The target is RelE from Cyclobacteriaceae, the toxin of an addiction module. Its binding site lies mainly on helices, with a small contribution from a strand, and mixes hydrophobic side chains with charged ones.

Target sequence: MKVNVQLSKEAENDVLESFRWYESAKKGLGDEFLERLDFALNVIGENPVAYSFRYKKLVRAYPMNQFPFLILYIVKEGFVDVISIFHTSQNPKVWKKRI

Starting minibinder sequence: MRRLSRAERRRRRRARRAERRLRRRLVQLIPEGDYGEFVEEVRREYGDELPSRLARLLSQPRPRSPMERLRAFAAILREIERVLREQ

Co-folded model of the target and the binder:
């Protein structure tokens, strides 16, 4: 049974910012990023608790394939709240302030 | 990839700043935003061709899933960059 996965406004902005960066680097690479994100969100929705906590037994992390990003999310009642699409070279404070 | 002139680099930087501002505005309209005002804001700042393309994209049924919404917004941002780069 698949759990509904939602992205916060900040996480949606993270996605679009990353999309634009990859598209500026190579035409079509942003689309590949979105395909990997789509795959990842489906996997998370199928079993939200399968992935380890990254922060205080609250925030879980899914490592994206092919791209150096973590999908950071919180399992809530009836849905998954994706709080960040986090590039692993960035300062973790970027998403910790969103909690 | 061909080397860009100084003028082309300046135009690309301006387009990127404009795209970033519009992206943040667009995300704040999710899911129930008034896209009419967004389209008018774009027309006032960037001319009539871009609003026509945006109006067409925004007239489509509202996406029901997060990924459908993100793909729609990505298409809008690609169109914004294309038009601003050609100007």
């Amino acid at each position: 049974m698949k759990v509904n996965v939602q992205l916060s406004k900040e996480a949606e902005n993270d996605v679009l910012e990353s999309f634009r960066w990859y598209e500026s680097a190579k035409k079509g690479l942003g689309d590949e990023f979105l395909e990997r994100l789509d795959f990842a969100l489906n996997v998370i929705g199928e079993n939200p608790v399968a992935y380890s906590f990254r922060y205080k037994k609250l925030v879980r992390a899914y490592p994206m394939n092919q791209f150096p990003f973590l999908i950071l999310y919180i399992v809530k009642e009836g849905f998954v709240d994706v709080i960040s699409i986090f590039h692993t070279s960035q300062n973790p404070k970027v998403w910790k302030k969103r909690i | 990839m061909r080397r860009l002139s100084r003028a082309e680099r300046r135009r690309r930087r301006r387009a990127r700043r404009a795209e970033r501002r519009l992206r943040r505005r667009l995300v704040q309209l999710i899911p129930e935003g008034d896209y009419g005002e967004f389209v008018e804001e774009v027309r006032r700042e960037y001319g009539d061709e871009l609003p026509s393309r945006l109006a067409r994209l925004l007239s489509q049924p509202r996406p029901r899933s997060p990924m459908e919404r993100l793909r729609a917004f990505a298409a809008i941002l690609r169109e914004i960059e294309r038009v601003l780069r050609e100007q």

The binder meets this site with helix 1 and helix 4. Every structure and binding effect described here is computed rather than measured. Each variant is built from the parent sequence, meaning the best design so far, and compared with it.

The M67Y swap is predicted to reduce affinity for the target. In the starting design, M67 on binder helix 4 nestles among the target's L34, L37, D38 and L41. With tyrosine, no reliable binding arrangement emerges. A flexible methionine may follow this mostly hydrophobic surface more easily than a rigid ring with a polar tip. M67 stays.

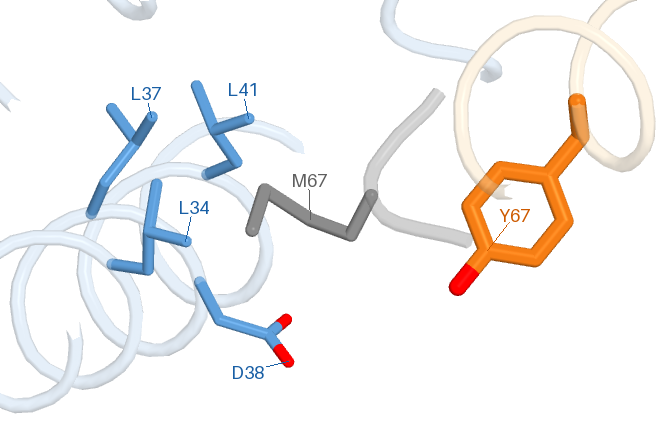
M67Y is overlaid on the earlier pose beside target L34, L37, D38 and L41, with the old side chain in gray, the new one in orange and target residues in blue. In every panel, a dashed line is a polar contact in that particular model; only those that persist from model to model count as bonds in the text.

Compared with the parent sequence, the variant combining E19Y, P31D, F73M and E81L is predicted to bind far more strongly. Binder E19 on helix 1 and E81 on helix 4 both start in salt bridges with target R20. Their replacements give up the charge but still lie against that arginine, whose long hydrocarbon stem can support nonpolar contact. Binder Y19 also hydrogen-bonds to the backbone of target L16. The new binder D31 pairs with target K9, where proline had no lasting contact, and M73 takes over the phenylalanine's contact with target L16. This comparison cannot divide the credit, and all four swaps enter the parent sequence.

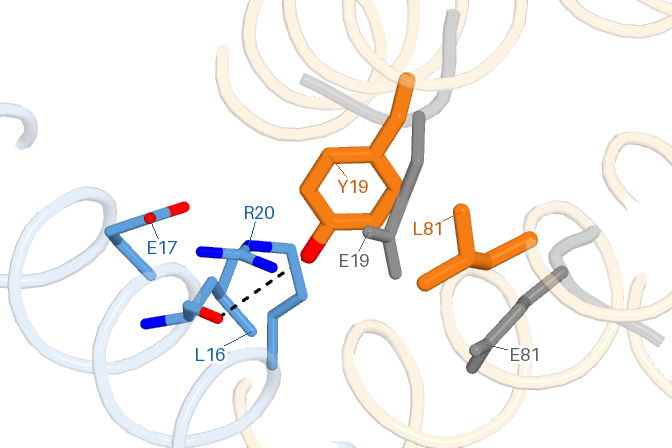
E19Y and E81L are shown with target L16, E17 and R20.

The Y19I variant probably binds the target much worse. Isoleucine loses both the tyrosine's contact with target R20 and its hydrogen bond to the target backbone. Farther along helix 1, binder R23 loses its hydrogen bond to target N13, and V27 lets go of target K9. A short, branched side chain seems to lack the reach to hold this helix in place, so Y19 is kept.

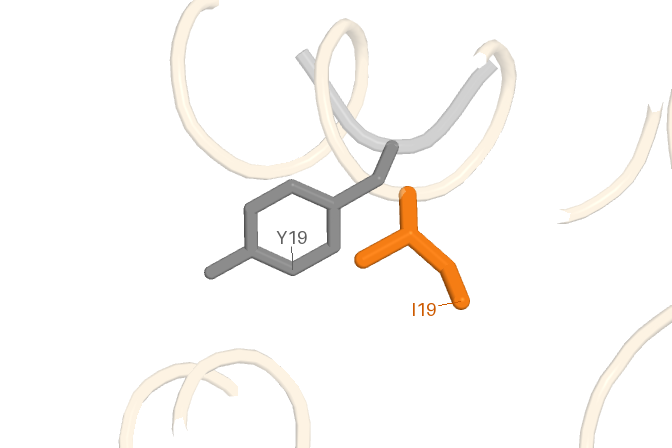
Y19I is shown with the old binder overlaid on the new pose and no target residue near enough to draw.

If Y19H, R23H, R69N and L77E were made together, binding would probably be severely compromised. In the parent sequence, Y19 rests on target R20, R23 engages target N13, L16 and E17, R69 pairs with target E12, and L77 covers target L16. The variant has no dependable pose. Removing arginines from acidic partners and putting a charge against a leucine could each be costly, but their effects cannot be separated. The set is dropped.

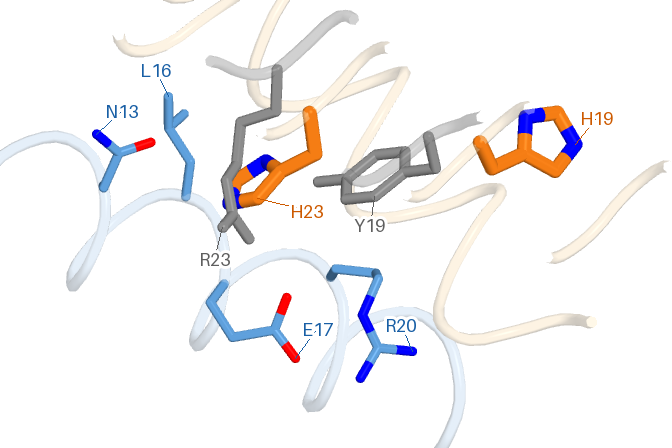
R23H and Y19H are overlaid on the earlier pose near target N13, L16, E17 and R20.

After R71M, the binder is expected to hold the target far more loosely than the parent sequence does. R71 on helix 4 forms a salt bridge with target D38, and without it the binder cannot be placed with confidence. Methionine keeps much of arginine's length but has neither its charge nor its hydrogen-bond donors, which suggests that the polar tip is what matters here. R71 stays.

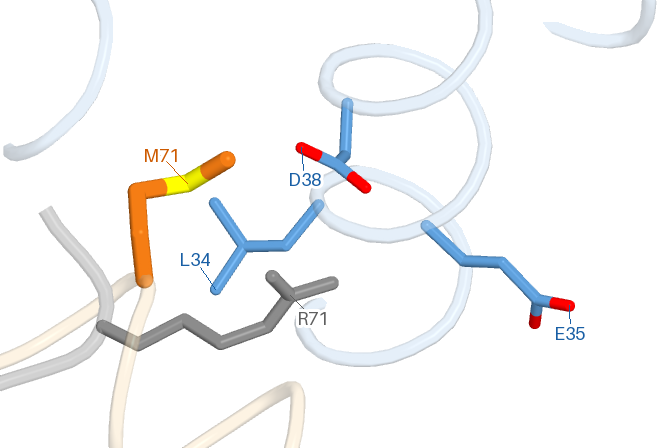
R71M is shown with target L34, E35 and D38.

The variant carrying L70M, R71P, R78H and L81Y is predicted to be strongly affinity-reducing. These swaps run along binder helix 4, where L70 touches target L7, E12 and V15, R78 lies against target F19 and pairs with target E23 and D31, and L81 meets target R20. No trustworthy complex results. Proline both removes the bridge to target D38 and tends to disrupt a helix, making it a plausible culprit, though any of the others may contribute. None is kept.

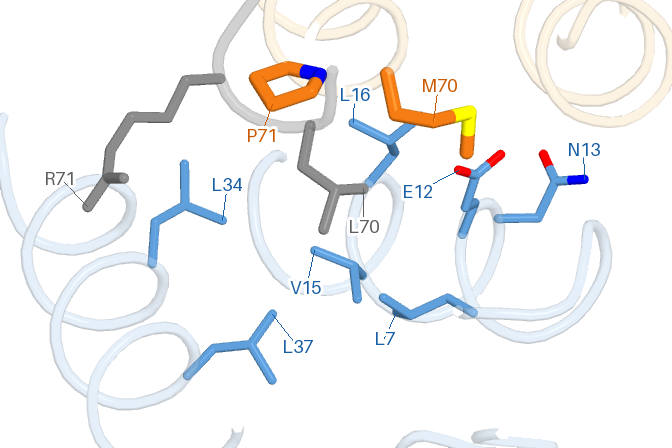
L70M and R71P are overlaid on the earlier pose among target residues including L7, E12, V15 and L34.

The P66L swap greatly reduces predicted affinity. Binder P66, near the start of helix 4, only grazes V5 and L7 on the target's strand. Leucine also brushes target E12 and L41 but settles firmly against nothing. Meanwhile, binder L70 loses target L7, and V27 loses its backbone hydrogen bond to target K9. Proline may help start the helix while staying compact enough to let its neighbours seat properly. It is retained.

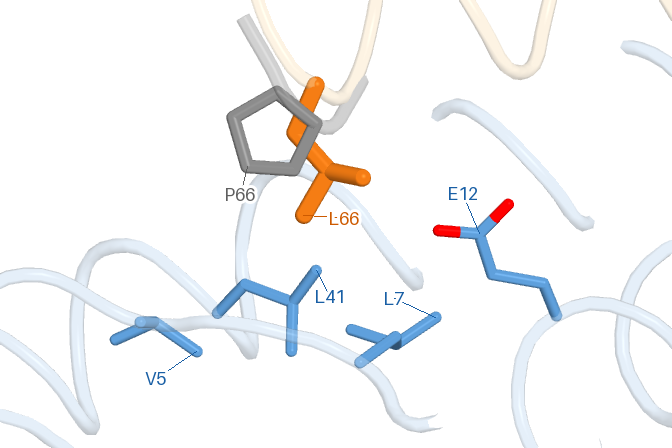
P66L is shown with target V5, L7, E12 and L41.

Q28E comes out stronger than the parent sequence in predicted binding. Q28 on helix 1 has no lasting target contact in the parent, whereas glutamate lightly touches target K9. An added negative charge near a lysine is chemically reasonable, but the salt bridge from binder D31 to that same lysine disappears, so the contacts do not fully explain the gain. E28 joins the parent sequence.

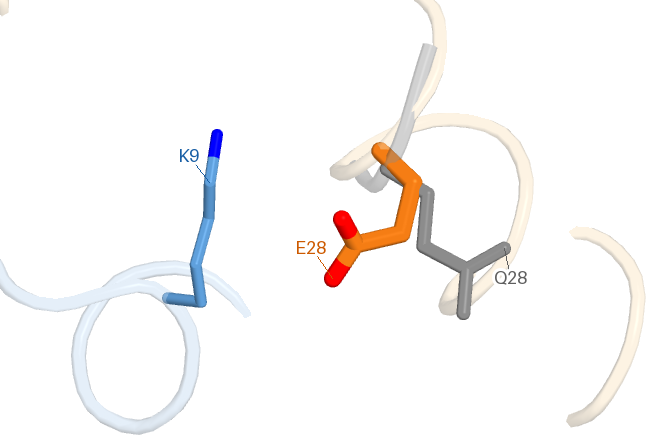
Q28E is shown beside target K9.

The S59A variant probably binds the target worse. This position lies on binder helix 3, and neither serine nor alanine makes steady contact with the target. The interface offers no explanation, although the hydroxyl might support the binder's own structure. S59 stays.

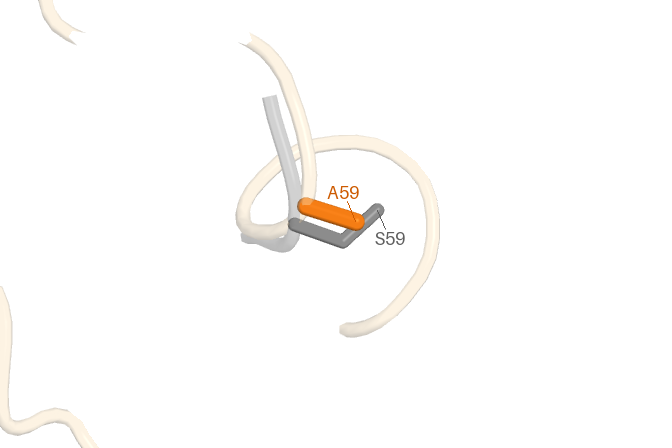
S59A is shown with no target residue within drawing range.

Making Y19L, R23M, R24E and R85Y together would probably compromise binding. Binder L19 loses the tyrosine's contact with target R20. M23 gives up the arginine's interactions with target N13, L16 and E17, and instead lies against target R20 with a backbone hydrogen bond. Binder positions 24 and 85 go from glancing contacts to none that persist, and L81 loses target R20. Some contacts appear elsewhere, including binder D31 with target K9, but they apparently do not make up the difference. The parent sequence is unchanged.

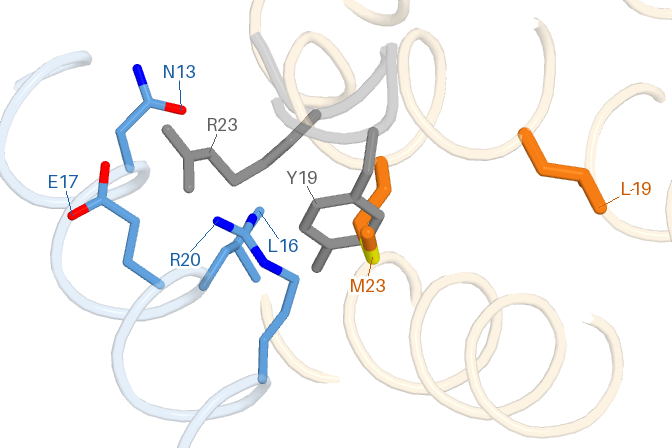
R23M and Y19L are shown with target N13, L16, E17 and R20.

After R24K, D31A, L70V and A74I, the binder's predicted hold on the target is looser than that of the parent sequence. The first two swaps alter little direct contact. On helix 4, V70 keeps target V15 but no longer reaches target L7 or E12, while I74 extends beyond the alanine's partner, target F19, to touch L16 and L34 as well. Salt bridges are lost from binder R23 to target E17, R71 to target D38 and R78 to target E23. The redistributed bulk may shift the binder enough to spoil these pairings. The swaps are discarded.

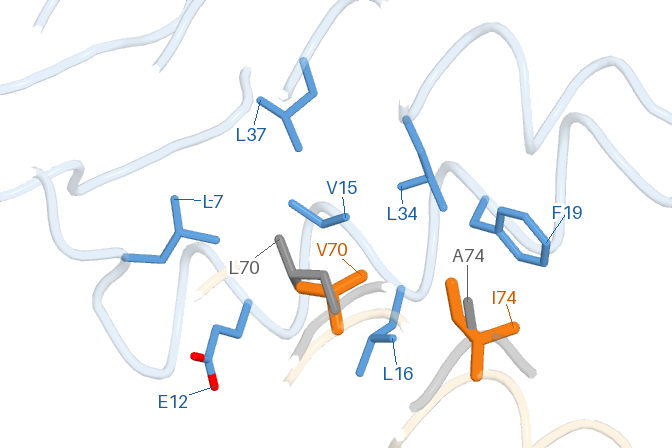
L70V and A74I are shown among target residues including L7, V15, L16, F19 and L34.

The combination of R24T, P66I, M67H and L70V is classed by the prediction as sharply affinity-reducing. Binder R24 only skims target N13, but the other positions form a cluster on helix 4 facing the target's L7, V15, L37 and L41. The variant finds no convincing placement. Replacing the proline, making position 67 more polar and shortening position 70 probably disturb this hydrophobic fit, though no single swap can be blamed. All are dropped.

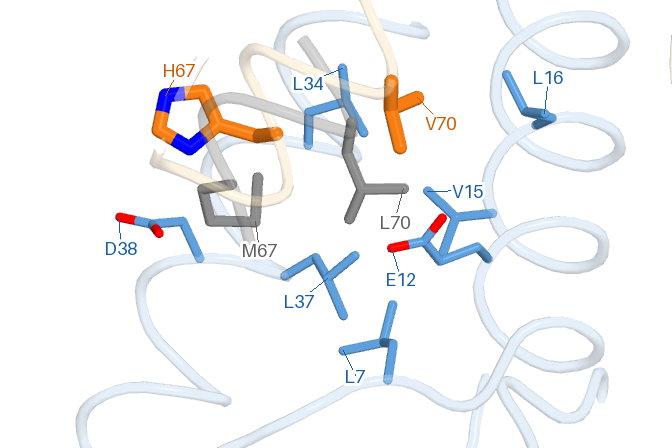
L70V and M67H are shown among target residues including L7, V15, L34, L37 and D38.

Together, M67F, R69M, L70Y and A74R are predicted to cause a large drop in affinity. Rings replace the binder's methionine beside target L37 and its leucine beside target V15. The charge that pairs with target E12 is removed, and a long, charged arginine replaces the alanine against target F19. How this variant would sit is unresolved. Crowding on this face of helix 4 is a reasonable guess, and the parent sequence stands.

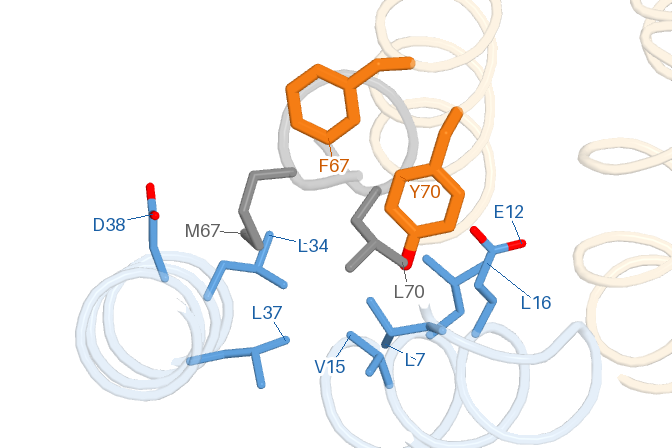
M67F and L70Y are overlaid on the earlier pose near target residues including L7, V15, L34 and L37.

Set against the parent sequence, the variant with V27L, M67F, R69S and E86R is weaker in predicted binding. It also docks differently. Binder F67 leaves the methionine's patch around target L37 for target L7, E12 and V15, while L27 moves from target K9 and E12 to R20 and E23. Binder S69 loses the salt bridge to target E12, and position 86 has no steady contact before or after. The new contacts belong to a different arrangement, so they are no evidence that phenylalanine fits the original patch. Nothing is carried forward.

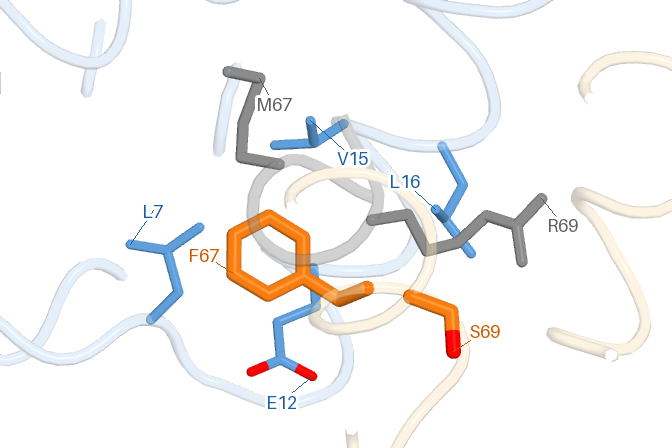
M67F and R69S are shown with target L7, E12, V15 and L16, with the old binder overlaid on the new pose.

The variant bearing Y19Q, R23N, M67R and R78I probably binds much worse. It removes the binder's ring from target R20, takes away the arginines that pair with target E17, E23 and D31, and puts a charge into the leucine-rich patch around target L37. No credible pose remains. With both contacting helices altered, the cause cannot be narrowed down, and the swaps are set aside.

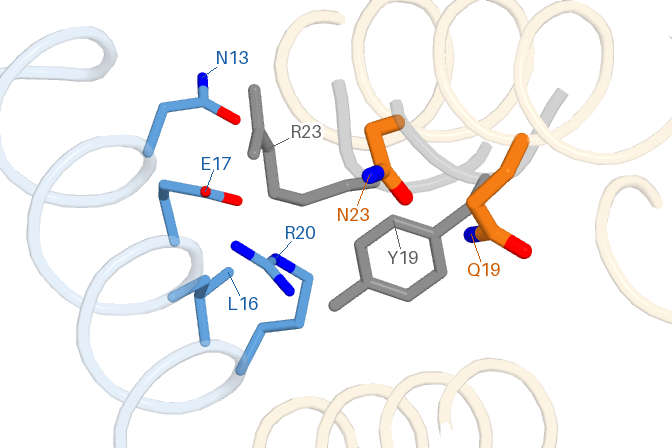
R23N and Y19Q are overlaid on the earlier pose beside target N13, L16, E17 and R20.

With Y19D, R24T, P66W and R78N, binding would probably suffer badly. Aspartate could in principle pair with target R20, but it lacks the tyrosine's broad surface. Tryptophan adds considerable bulk by target V5 and L7, and asparagine cannot reproduce binder R78's salt bridges. Binder R24 has only a faint contact to lose. These are inferences from the parent sequence, since the variant's placement is uncertain. It is not kept.

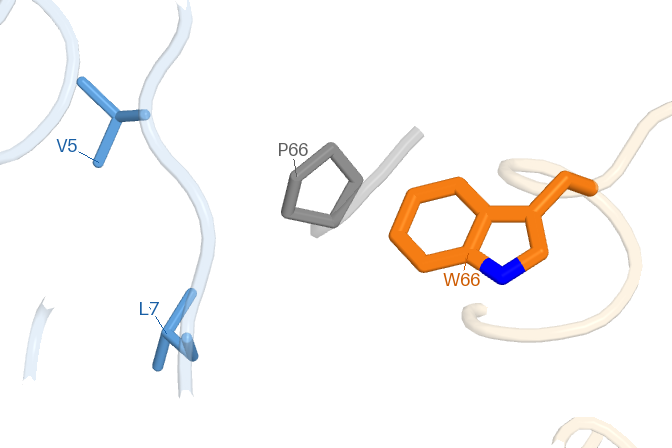
P66W is overlaid on the earlier pose next to target V5 and L7.

After G33T, G47A, M67F and R69V, the binder is modelled as gripping the target far more loosely than the parent sequence does, and no clear binding mode emerges. Both glycines lie in binder loops without steady target contact, though they may permit turns that other residues resist. The remaining swaps again put a ring in place of M67 and remove the partner of target E12. Either the fold or the interface could be responsible, and the parent sequence is retained.

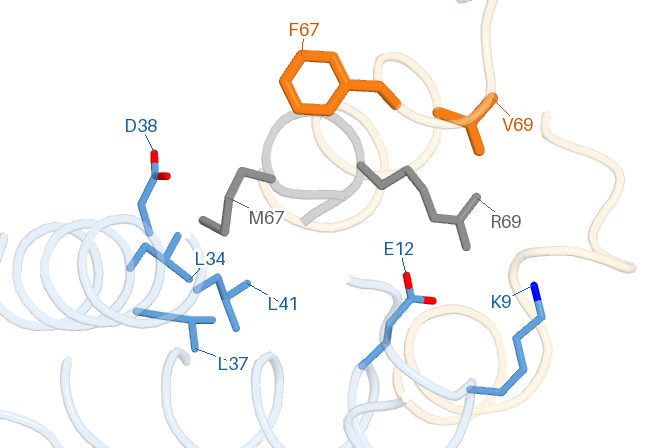
M67F and R69V are overlaid on the earlier pose with target K9, E12, L34, L37, D38 and L41.

L81E, which restores the starting residue, is predicted to be strongly affinity-reducing. Glutamate still lies against target R20 and even regains the salt bridge. An exposed ion pair may gain little over keeping both charges in water, whereas leucine can bury nonpolar surface against the arginine's stem. This isolated reversal supports a real role for E81L in the earlier four-swap gain. L81 stays.

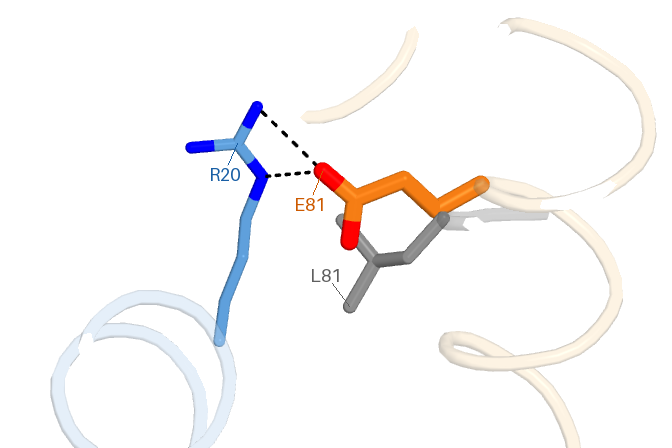
L81E is shown beside target R20.

The best design overall carries E19Y, Q28E, P31D, F73M and E81L. It is predicted to bind far better than the starting design, and its interface is modelled with confidence.

Final sequence: MRRLSRAERRRRRRARRAYRRLRRRLVELIDEGDYGEFVEEVRREYGDELPSRLARLLSQPRPRSPMERLRAMAAILREILRVLREQ

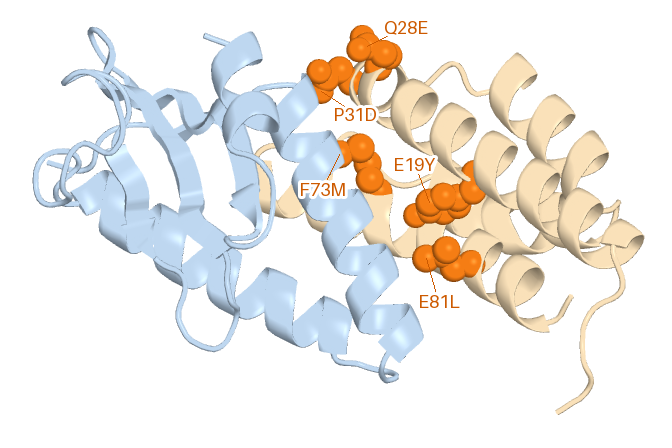
The whole final complex is shown with the target in pale blue, the binder in pale orange and the side chains that differ from the start as orange spheres.

For this target, the predictions favor a binder whose helix 4 presents a closely fitted hydrophobic face. Flexible M67 meets target L34, L37 and L41, with compact P66 beside it. L70 meets target L7 and V15, A74 faces target F19, and M73 and L77 cover target L16. Around target R20, they favor nonpolar surface with enough reach, supplied by binder Y19 and L81, even where a salt bridge is available.

They also favor arginines opposite the target's acidic residues. The clearest case is binder R71 with target D38. Binder R23 with target E17, R69 with target E12, and R78 with target E23 and D31 follow the same pattern, although these positions were changed only alongside others. Near target K9, binder V27 supplies contact and glutamate is preferred to glutamine at position 28.

The predictions argue against a ring at binder position 67, extra bulk at 66, a short branched side chain at 19, loss of charge at 71 and glutamate at 81. They also favor keeping binder S59, even though it has no steady contact with the target.